Designing a minibinder against a tautomerase cis-CaaD-like protein

The target is a tautomerase cis-CaaD-like domain-containing protein, and the design is a helical minibinder of 70 residues.

Target sequence: MPFYQCLVPAGSLSADTRAQLAKAITEIHCDVTGAPRGFVNVMFAEYDPTCYFTAGRLNTCSVINGNIRAGRDRETRARLLTELSEAWVAITGQDARSLLIGLNDVDPTSIMEAGLIMPAPGEEAQWLEQNQEVLGELLASQ

Starting binder sequence: SKKNYIKSKPAIPMWRYLTRNALKMLEREGSDPKIIEIMRIPLSLNDKGFVKHVNEHWDIILEKVAEYLF

Computed backbone of the complex, before any changes:
Amino acid sequence: MPFYQCLVPAGSLSADTRAQLAKAITEIHCDVTGAPRGFVNVMFAEYDPTCYFTAGRLNTCSVINGNIRAGRDRETRARLLTELSEAWVAITGQDARSLLIGLNDVDPTSIMEAGLIMPAPGEEAQWLEQNQEVLGELLASQ
Amino acid sequence: SKKNYIKSKPAIPMWRYLTRNALKMLEREGSDPKIIEIMRIPLSLNDKGFVKHVNEHWDIILEKVAEYLF
């Protein structure tokens, strides 16, 4: 966690462009929030261009749906939105008006990652100590 | 009294990584120089030295690593 879902029109991005975007999204999230890189997930999914509508009319748009740990303040979320938009535009050359970014605050105790339910706020230290062997083995495999 | 808080060899790379991440954030925020030094020293040591230093400063290092987790 976090978990970024990027919905794009089929054929709009090359594999290389997706890799560049995934790296940039990861770096931005880590720099803005301080979270370690090992917990940042990015995925891409393609949609049929005939399936997206704005104002009831056919449109073409890229969508970033970011699921982030609850508790970030408004300034942090605004910075994240701005930097994600700028990086997407810079890498893809797409118009900023053709990008929709949403951020969802997620309660960490509703998240399972690597077979572990994530810790509640204030329980991170105990969680790390209790699960260090599993987490150490997971990170060593990467 | 001191304990052996790092439980296994595979956990050492995890603790190094998280300590480095926390140090980066502490430096960016201009945190207490004593805390920054405690976090920085172990990153220059081999695994034996890293574990010894982390065990000696566990409460501080764990608190700061956890502060910047996620």

The site comprises the target's Asp31 to Phe39 segment, a helical stretch from Glu124 to Leu139, and a patch around Arg69 and Arg72. The binder meets it with its N-terminal loop, helices 1 and 3, and its C-terminal tail. All structures and binding outcomes here are model predictions, and experiments might show otherwise. Each mutant is made from, and compared with, the best design so far, called the parent.

1. Should I6N be made, recognition of the target is predicted to deteriorate. Ile6, in the binder's N-terminal loop, only grazes the target's Gln132, yet with Asn here the binder cannot be placed reliably. The branched hydrocarbon side chain may help shape the loop, although the contacts do not establish this.

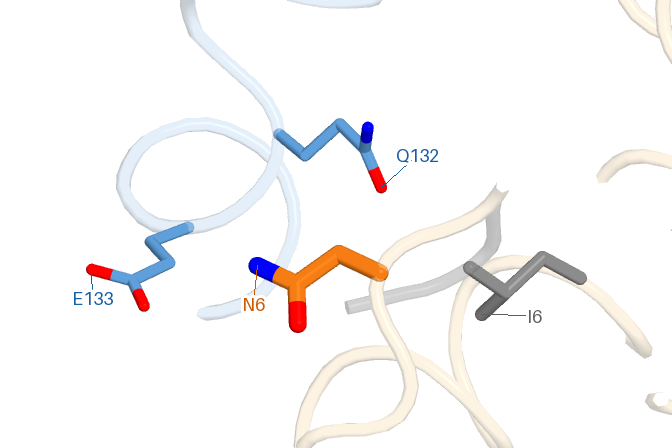
I6N beside target Gln132 and Glu133, with the old side chain gray, the new one orange and target residues blue. Throughout, dashed lines are the polar contacts of just the one model drawn; the text counts only contacts that most of the models share.

2. Predicted binding strength for the F70I mutant is about level with the parent's, and Phe stays. The binder's terminal Phe70 rests against target Phe39, Arg69, Met118, Pro119 and Trp127. Ile keeps Arg69 and Pro119, adds Met1 and preserves the backbone hydrogen bond to target Arg72, which suggests that the aromatic contacts are dispensable.

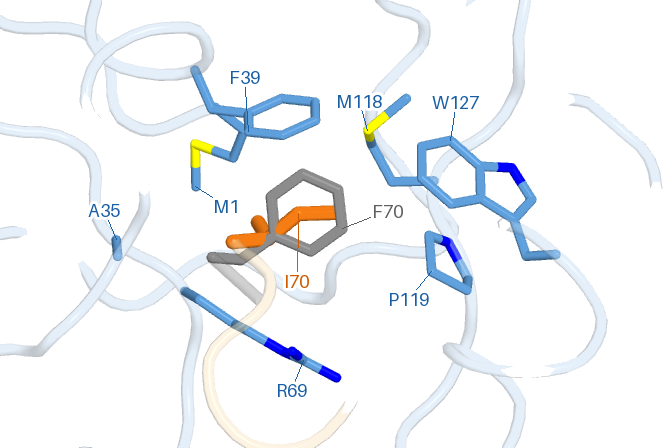
F70I among target Met1, Phe39, Arg69, Met118, Pro119 and Trp127.

3. Carrying K7M, the binder is expected to bind worse than the parent. Lys7 lies along target Gln132 and Glu133 and makes a backbone hydrogen bond to Gln132. Met hardly reaches Gln132, and the backbone bond from binder Tyr5 to that residue also disappears. A positive charge near Glu133 plausibly helps hold the whole loop in place.

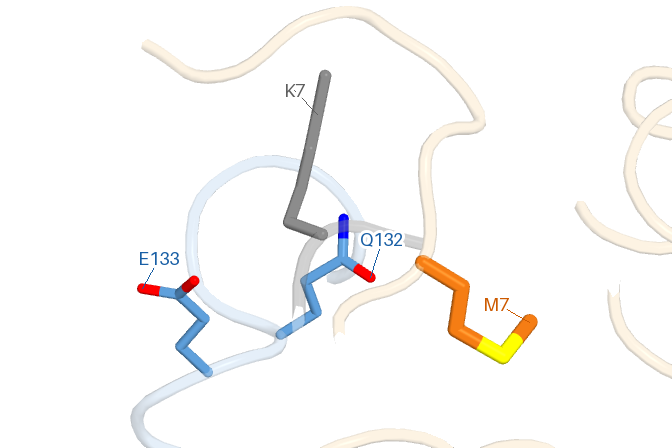
K7M beside target Gln132 and Glu133.

4. Should I6D be made, modelled recognition deteriorates sharply. As with Asn, the light contact of Ile6 with target Gln132 gives way to a complex with no dependable arrangement. Both small polar replacements fare poorly, and the charge of Asp may add a penalty near this acidic stretch of the target.

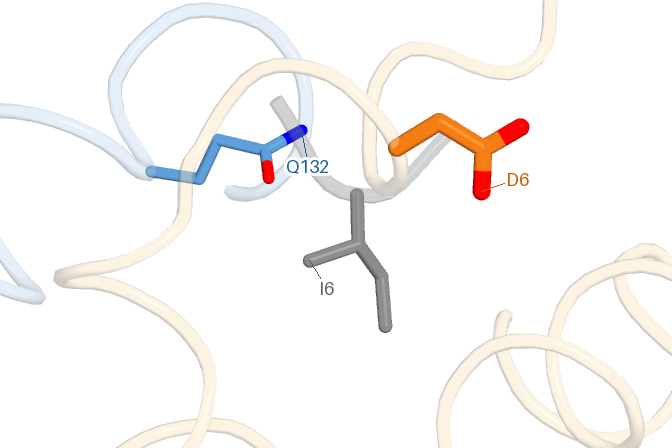
I6D, laid onto the parent's pose, beside target Gln132.

5. Computed binding strength for the Y17E mutant is higher than for the parent, and the edit is carried forward. In helix 1, Tyr17 leans on target Pro36 and hydrogen-bonds to the backbone of Arg37 and Gly38. Glu keeps the Pro36 contact and the Arg37 bond. Meanwhile binder Met25 gains contact with target Thr33, and binder Asn21 leaves Pro36. A carboxylate accepts hydrogen bonds well and may suit the positive surroundings of Arg37, though no salt bridge appears.

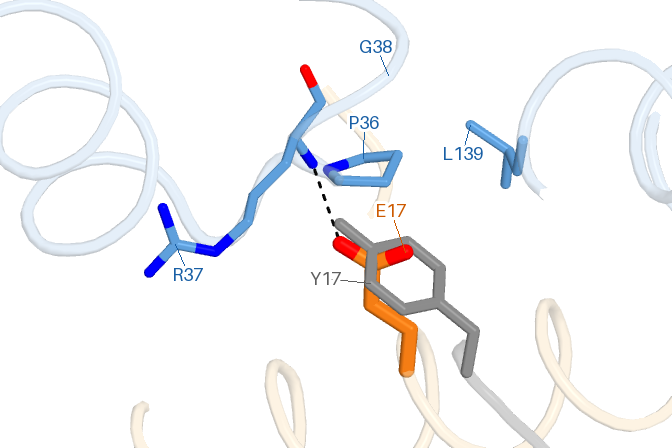
Y17E near target Pro36, Arg37, Gly38 and Leu139.

6. Carrying A11V/F70L, the binder is predicted to bind much like the parent, and the pair is set aside. In helix 1, Val11 adds target Glu133 to the Gln132 contact made by Ala, while binder Lys7 loses Glu133. At the tail, Leu70 gives up target Trp127 but keeps its other partners, including Arg72. The edits may each be neutral or may offset one another.

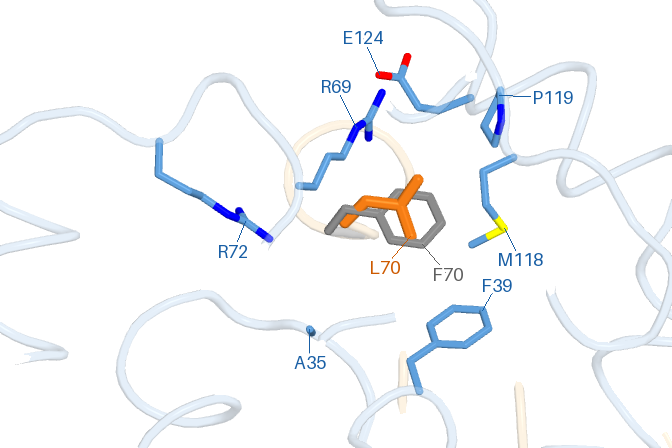
F70L among target Phe39, Arg69, Arg72, Met118 and Pro119.

7. Should L69A be made, recognition is expected to improve, and this mutant becomes the parent. Leu69 in the binder's tail presses against target Trp127 and Leu128, whereas Ala merely brushes Gly34, Ala35, Pro36 and Leu128. Binder Phe70 exchanges target Phe39 for Leu128, and binder Met25 loses Gly34. The smaller side chain may let the tail settle more comfortably, despite making less contact itself.

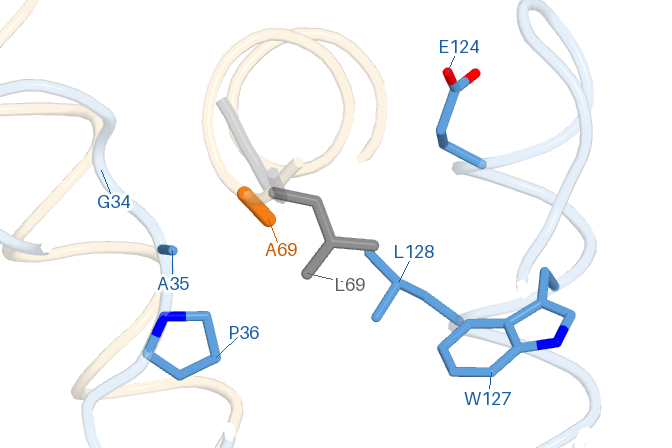
L69A near target Gly34, Ala35, Pro36, Trp127 and Leu128.

8. Modelled binding strength for the K9E mutant is about level with the parent's, so Lys remains. Neither side chain at this helix 1 position makes lasting contact with the target, which probably explains why even a charge reversal is tolerated.

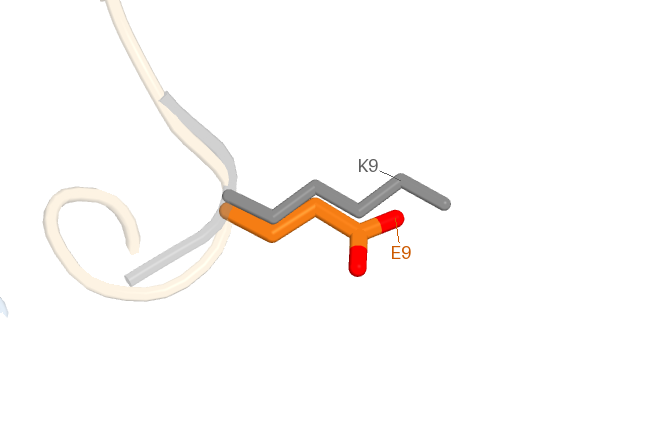
K9E, with no target residue near enough to draw.

9. Carrying V65L, the binder is predicted to bind far worse than the parent. Val65 in helix 3 just reaches target Leu128, while Leu finds no steady partner. Contact with target Glu133 also passes from binder Lys7 to Ser8. These shifts hardly explain so large a loss; the longer side chain may disturb the binder's own packing.

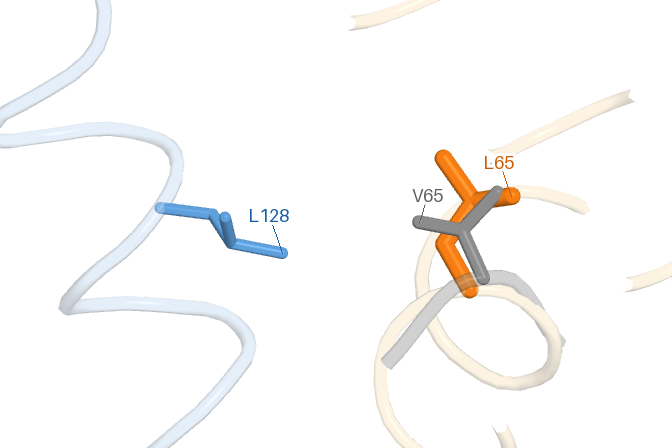
V65L beside target Leu128.

10. Should Y68L/F70L be made, computed recognition improves, and both edits are kept. At the end of helix 3, Tyr68 skims target Thr33, Gly34 and Ala35, and Leu skims only Thr33 and Gly34. Binder Leu70 retains target Glu124, Leu128 and the backbone bond to Arg72, shedding the ring's contacts with Arg69, Met118, Pro119 and Trp127. The contacts do not explain the gain, and this mutant alone cannot assign it to either edit.

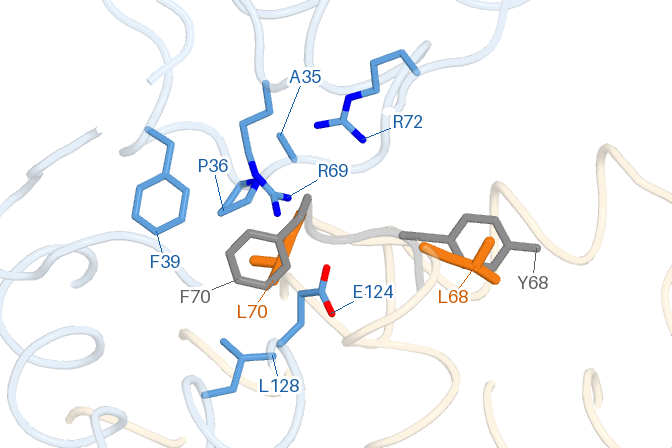
Y68L/F70L near target Ala35, Arg69, Arg72, Glu124 and Leu128.

11. Predicted binding strength for the A69L/L70F mutant is lower than for the parent. Leu69 settles on target Gly34, which Ala only grazed, and the backbone bond of binder residue 70 moves from target Arg72 to Arg69. In helix 1, both Trp15 and Leu18 lose target Leu128. A bulkier tail seems to unsettle hydrophobic packing elsewhere in the interface.

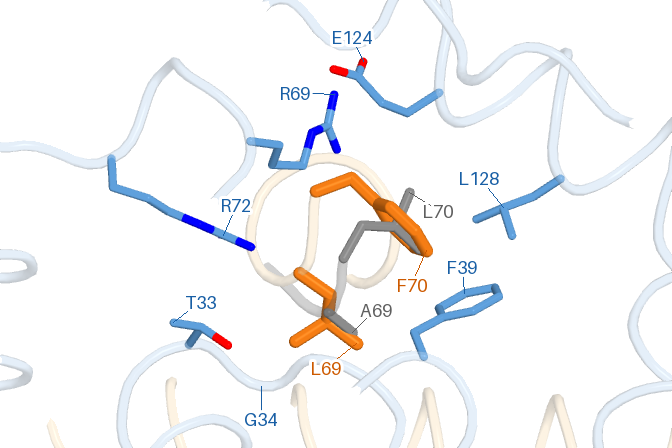
A69L/L70F near target Gly34, Arg69, Arg72, Glu124 and Leu128.

12. Carrying N21L, the binder is expected to bind far worse than the parent. Asn21 in helix 1 hydrogen-bonds to the backbone of target Gly34 and Ala35. Leu is similar in size but cannot make such bonds, and lies against target Pro36 instead. Binder Glu17 loses Pro36, while binder Pro10 gains Gly136. Depriving the target loop of its polar partner is the likely cost.

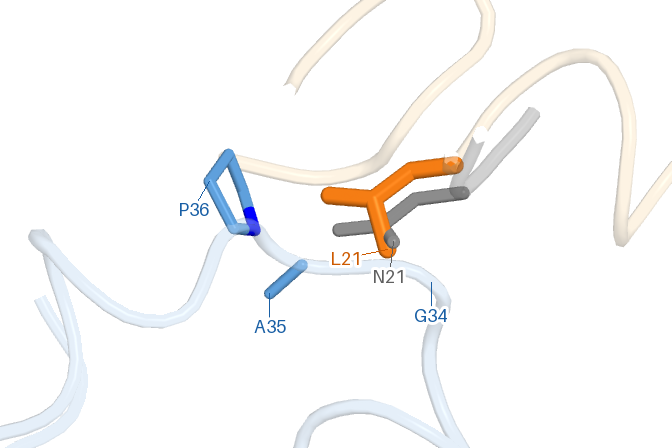
N21L beside target Gly34, Ala35 and Pro36.

13. Should A11Y be made, recognition is predicted to deteriorate severely. Ala11 sits against target Gln132. Tyr keeps that contact, reaches Glu133 and bonds to its backbone, and binder Trp58 and Leu62 also gain interactions around target Glu129. However, binder Lys7 loses both its bond to Gln132 and its packing with Gln132 and Glu133. The ring appears to displace the loop, at a price the new contacts do not repay.

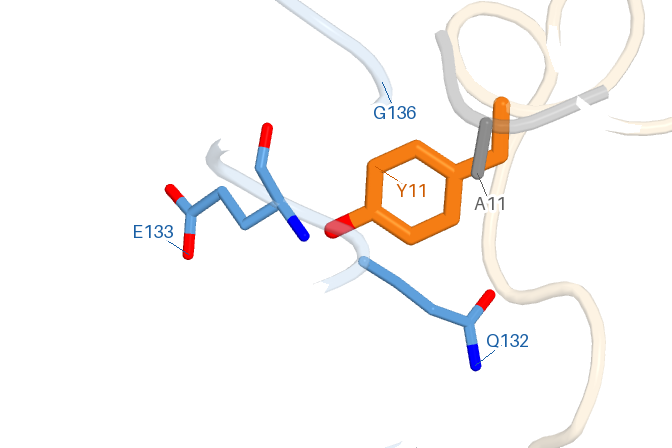
A11Y near target Gln132, Glu133 and Gly136.

14. Computed binding strength for the L70F mutant is about level with the parent's, and Leu stays. Phe adds target Arg69, Pro119 and Trp127 while keeping Glu124, Leu128 and the Arg72 bond. Since this exchange alone matters little, Y68L probably accounts for the gain in mutant 10, and A69L, alone or together with Phe70, for the loss in mutant 11.

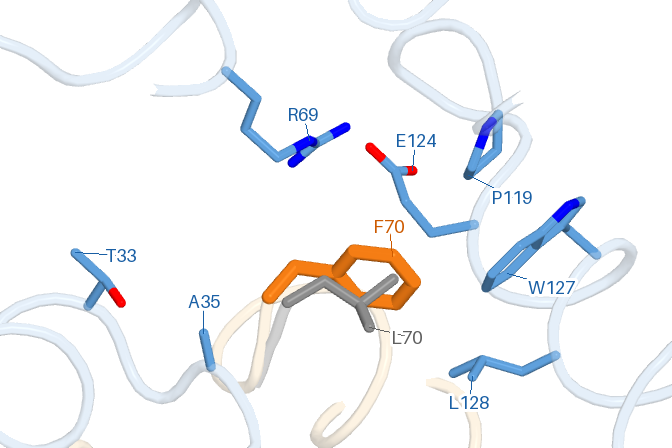
L70F among target Arg69, Pro119, Glu124, Trp127 and Leu128.

15. Carrying Y5E, the binder is modelled as binding worse than the parent. This loop position keeps its backbone bond to target Gln132, but binder Lys7, Pro10 and Trp15 lose target Glu133, Glu137 and Leu128 respectively, while binder Leu62 picks up Leu128. Repulsion from the glutamate-rich target surface, or loss of the ring's support, may shift the binder.

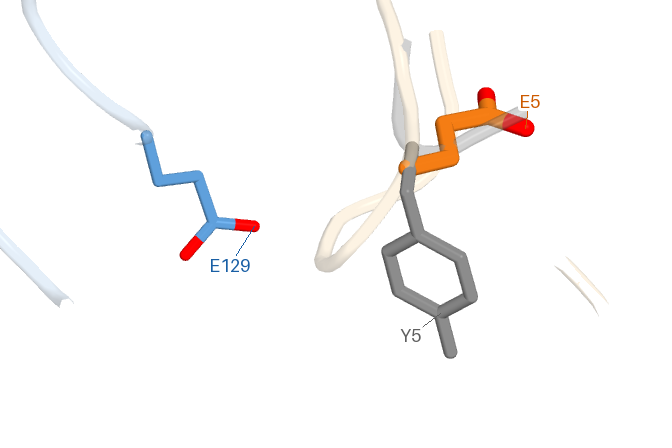
Y5E beside target Glu129.

16. Should P10T be made, recognition is expected to continue essentially unaltered, and Pro is retained. Pro10, early in helix 1, rests on target Glu137, whereas Thr only brushes Gly136 and Glu137. This contact therefore seems to contribute little.

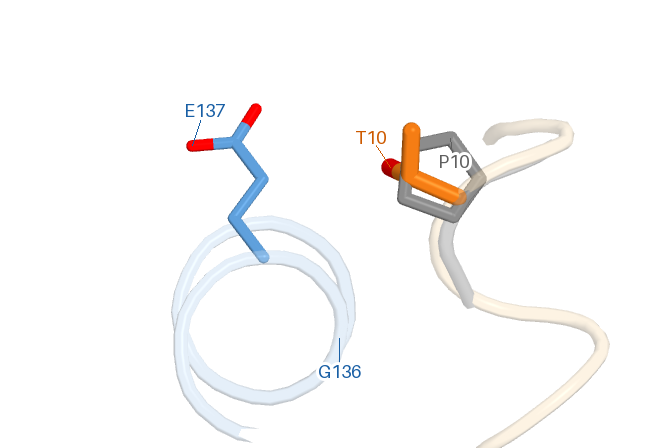
P10T beside target Gly136 and Glu137.

17. Predicted binding strength for the E17V mutant is lower than for the parent. Val still meets target Pro36 but loses the hydrogen bond to the Arg37 backbone. Tyr makes that bond and also trails Glu, so charge may matter as well as bonding. Valine's modest helix propensity could add to the loss.

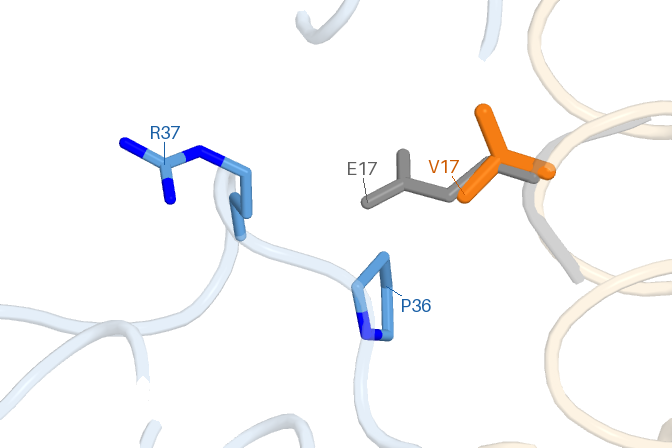
E17V beside target Pro36 and Arg37.

18. Carrying L70P, the binder is expected to bind far worse than the parent. Pro trades target Glu124 and Leu128 for Phe39 and Trp127 and loses the backbone bond to Arg72. Binder Leu68 and Ala69 close onto target Gly34 and Glu124 respectively, and binder Met14 loses Gly136. Proline restricts the backbone and lacks an amide hydrogen, which probably prevents the anchoring available to Phe, Ile and Leu.

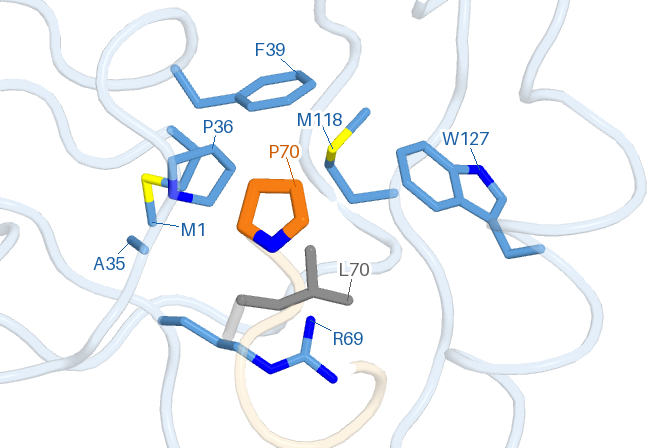
L70P among target Phe39, Arg69, Met118 and Trp127.

19. Should I41E be made, modelled recognition stays much the same, and the parent stands. Position 41 lies in helix 2, where neither Ile nor Glu engages the target steadily, so the new charge apparently has little to act on.

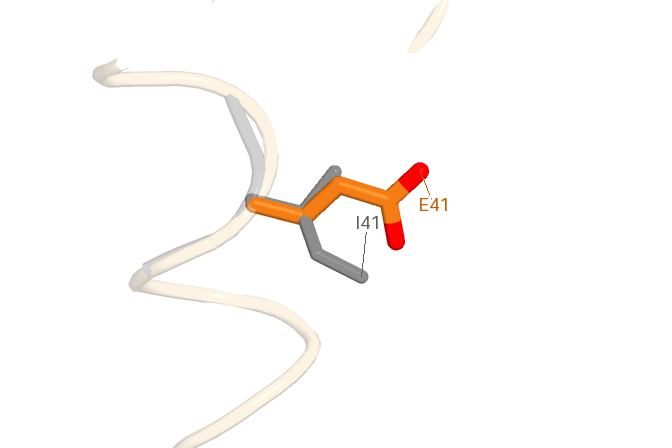
I41E, with no target residue close enough to appear.

The best design overall is mutant 10, which carries Y17E/Y68L/L69A/F70L. It is predicted to bind far better than the starting design, and its interface is modelled with confidence.

Final binder sequence: SKKNYIKSKPAIPMWRELTRNALKMLEREGSDPKIIEIMRIPLSLNDKGFVKHVNEHWDIILEKVAELAL

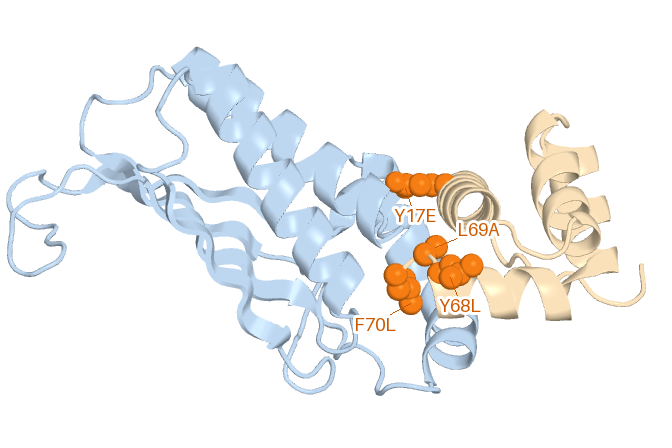
The final complex, with the target pale blue, the binder pale orange and the Y17E/Y68L/L69A/F70L side chains as orange spheres.

The predictions favor a binder whose helix 1 offers polar partners to the target backbone from Gly34 to Arg37, with Asn at position 21 and Glu at 17. Around target Gln132 and Glu133, they favor keeping the binder's Tyr5, Ile6 and Lys7 loop, with a small residue at 11 to leave it room. Binder Met14, Trp15 and Leu18 supply hydrophobic packing across target Pro36, Leu128, Leu135 and Leu139, Met25 covers Thr33 and Gly34, and Arg28 pairs with Asp31. From helix 3, Trp58, Leu62 and Ala66 meet target Glu129, Ala125 and Glu124. These packing residues and Arg28 are never edited, so their value is inferred from contacts alone.

Toward the binder's C-terminus, the predictions favor Val65, Leu68, a small residue at 69, and a hydrophobic residue at 70 whose backbone can bond to target Arg72; an aromatic ring there is optional. Binder positions 9, 10 and 41 tolerate the edits tried. The changes to avoid are acids at 5 or 6, Asn at 6, Met at 7, aliphatic replacements at 17 or 21, a large ring at 11, added bulk at 65 or 69, and Pro at 70.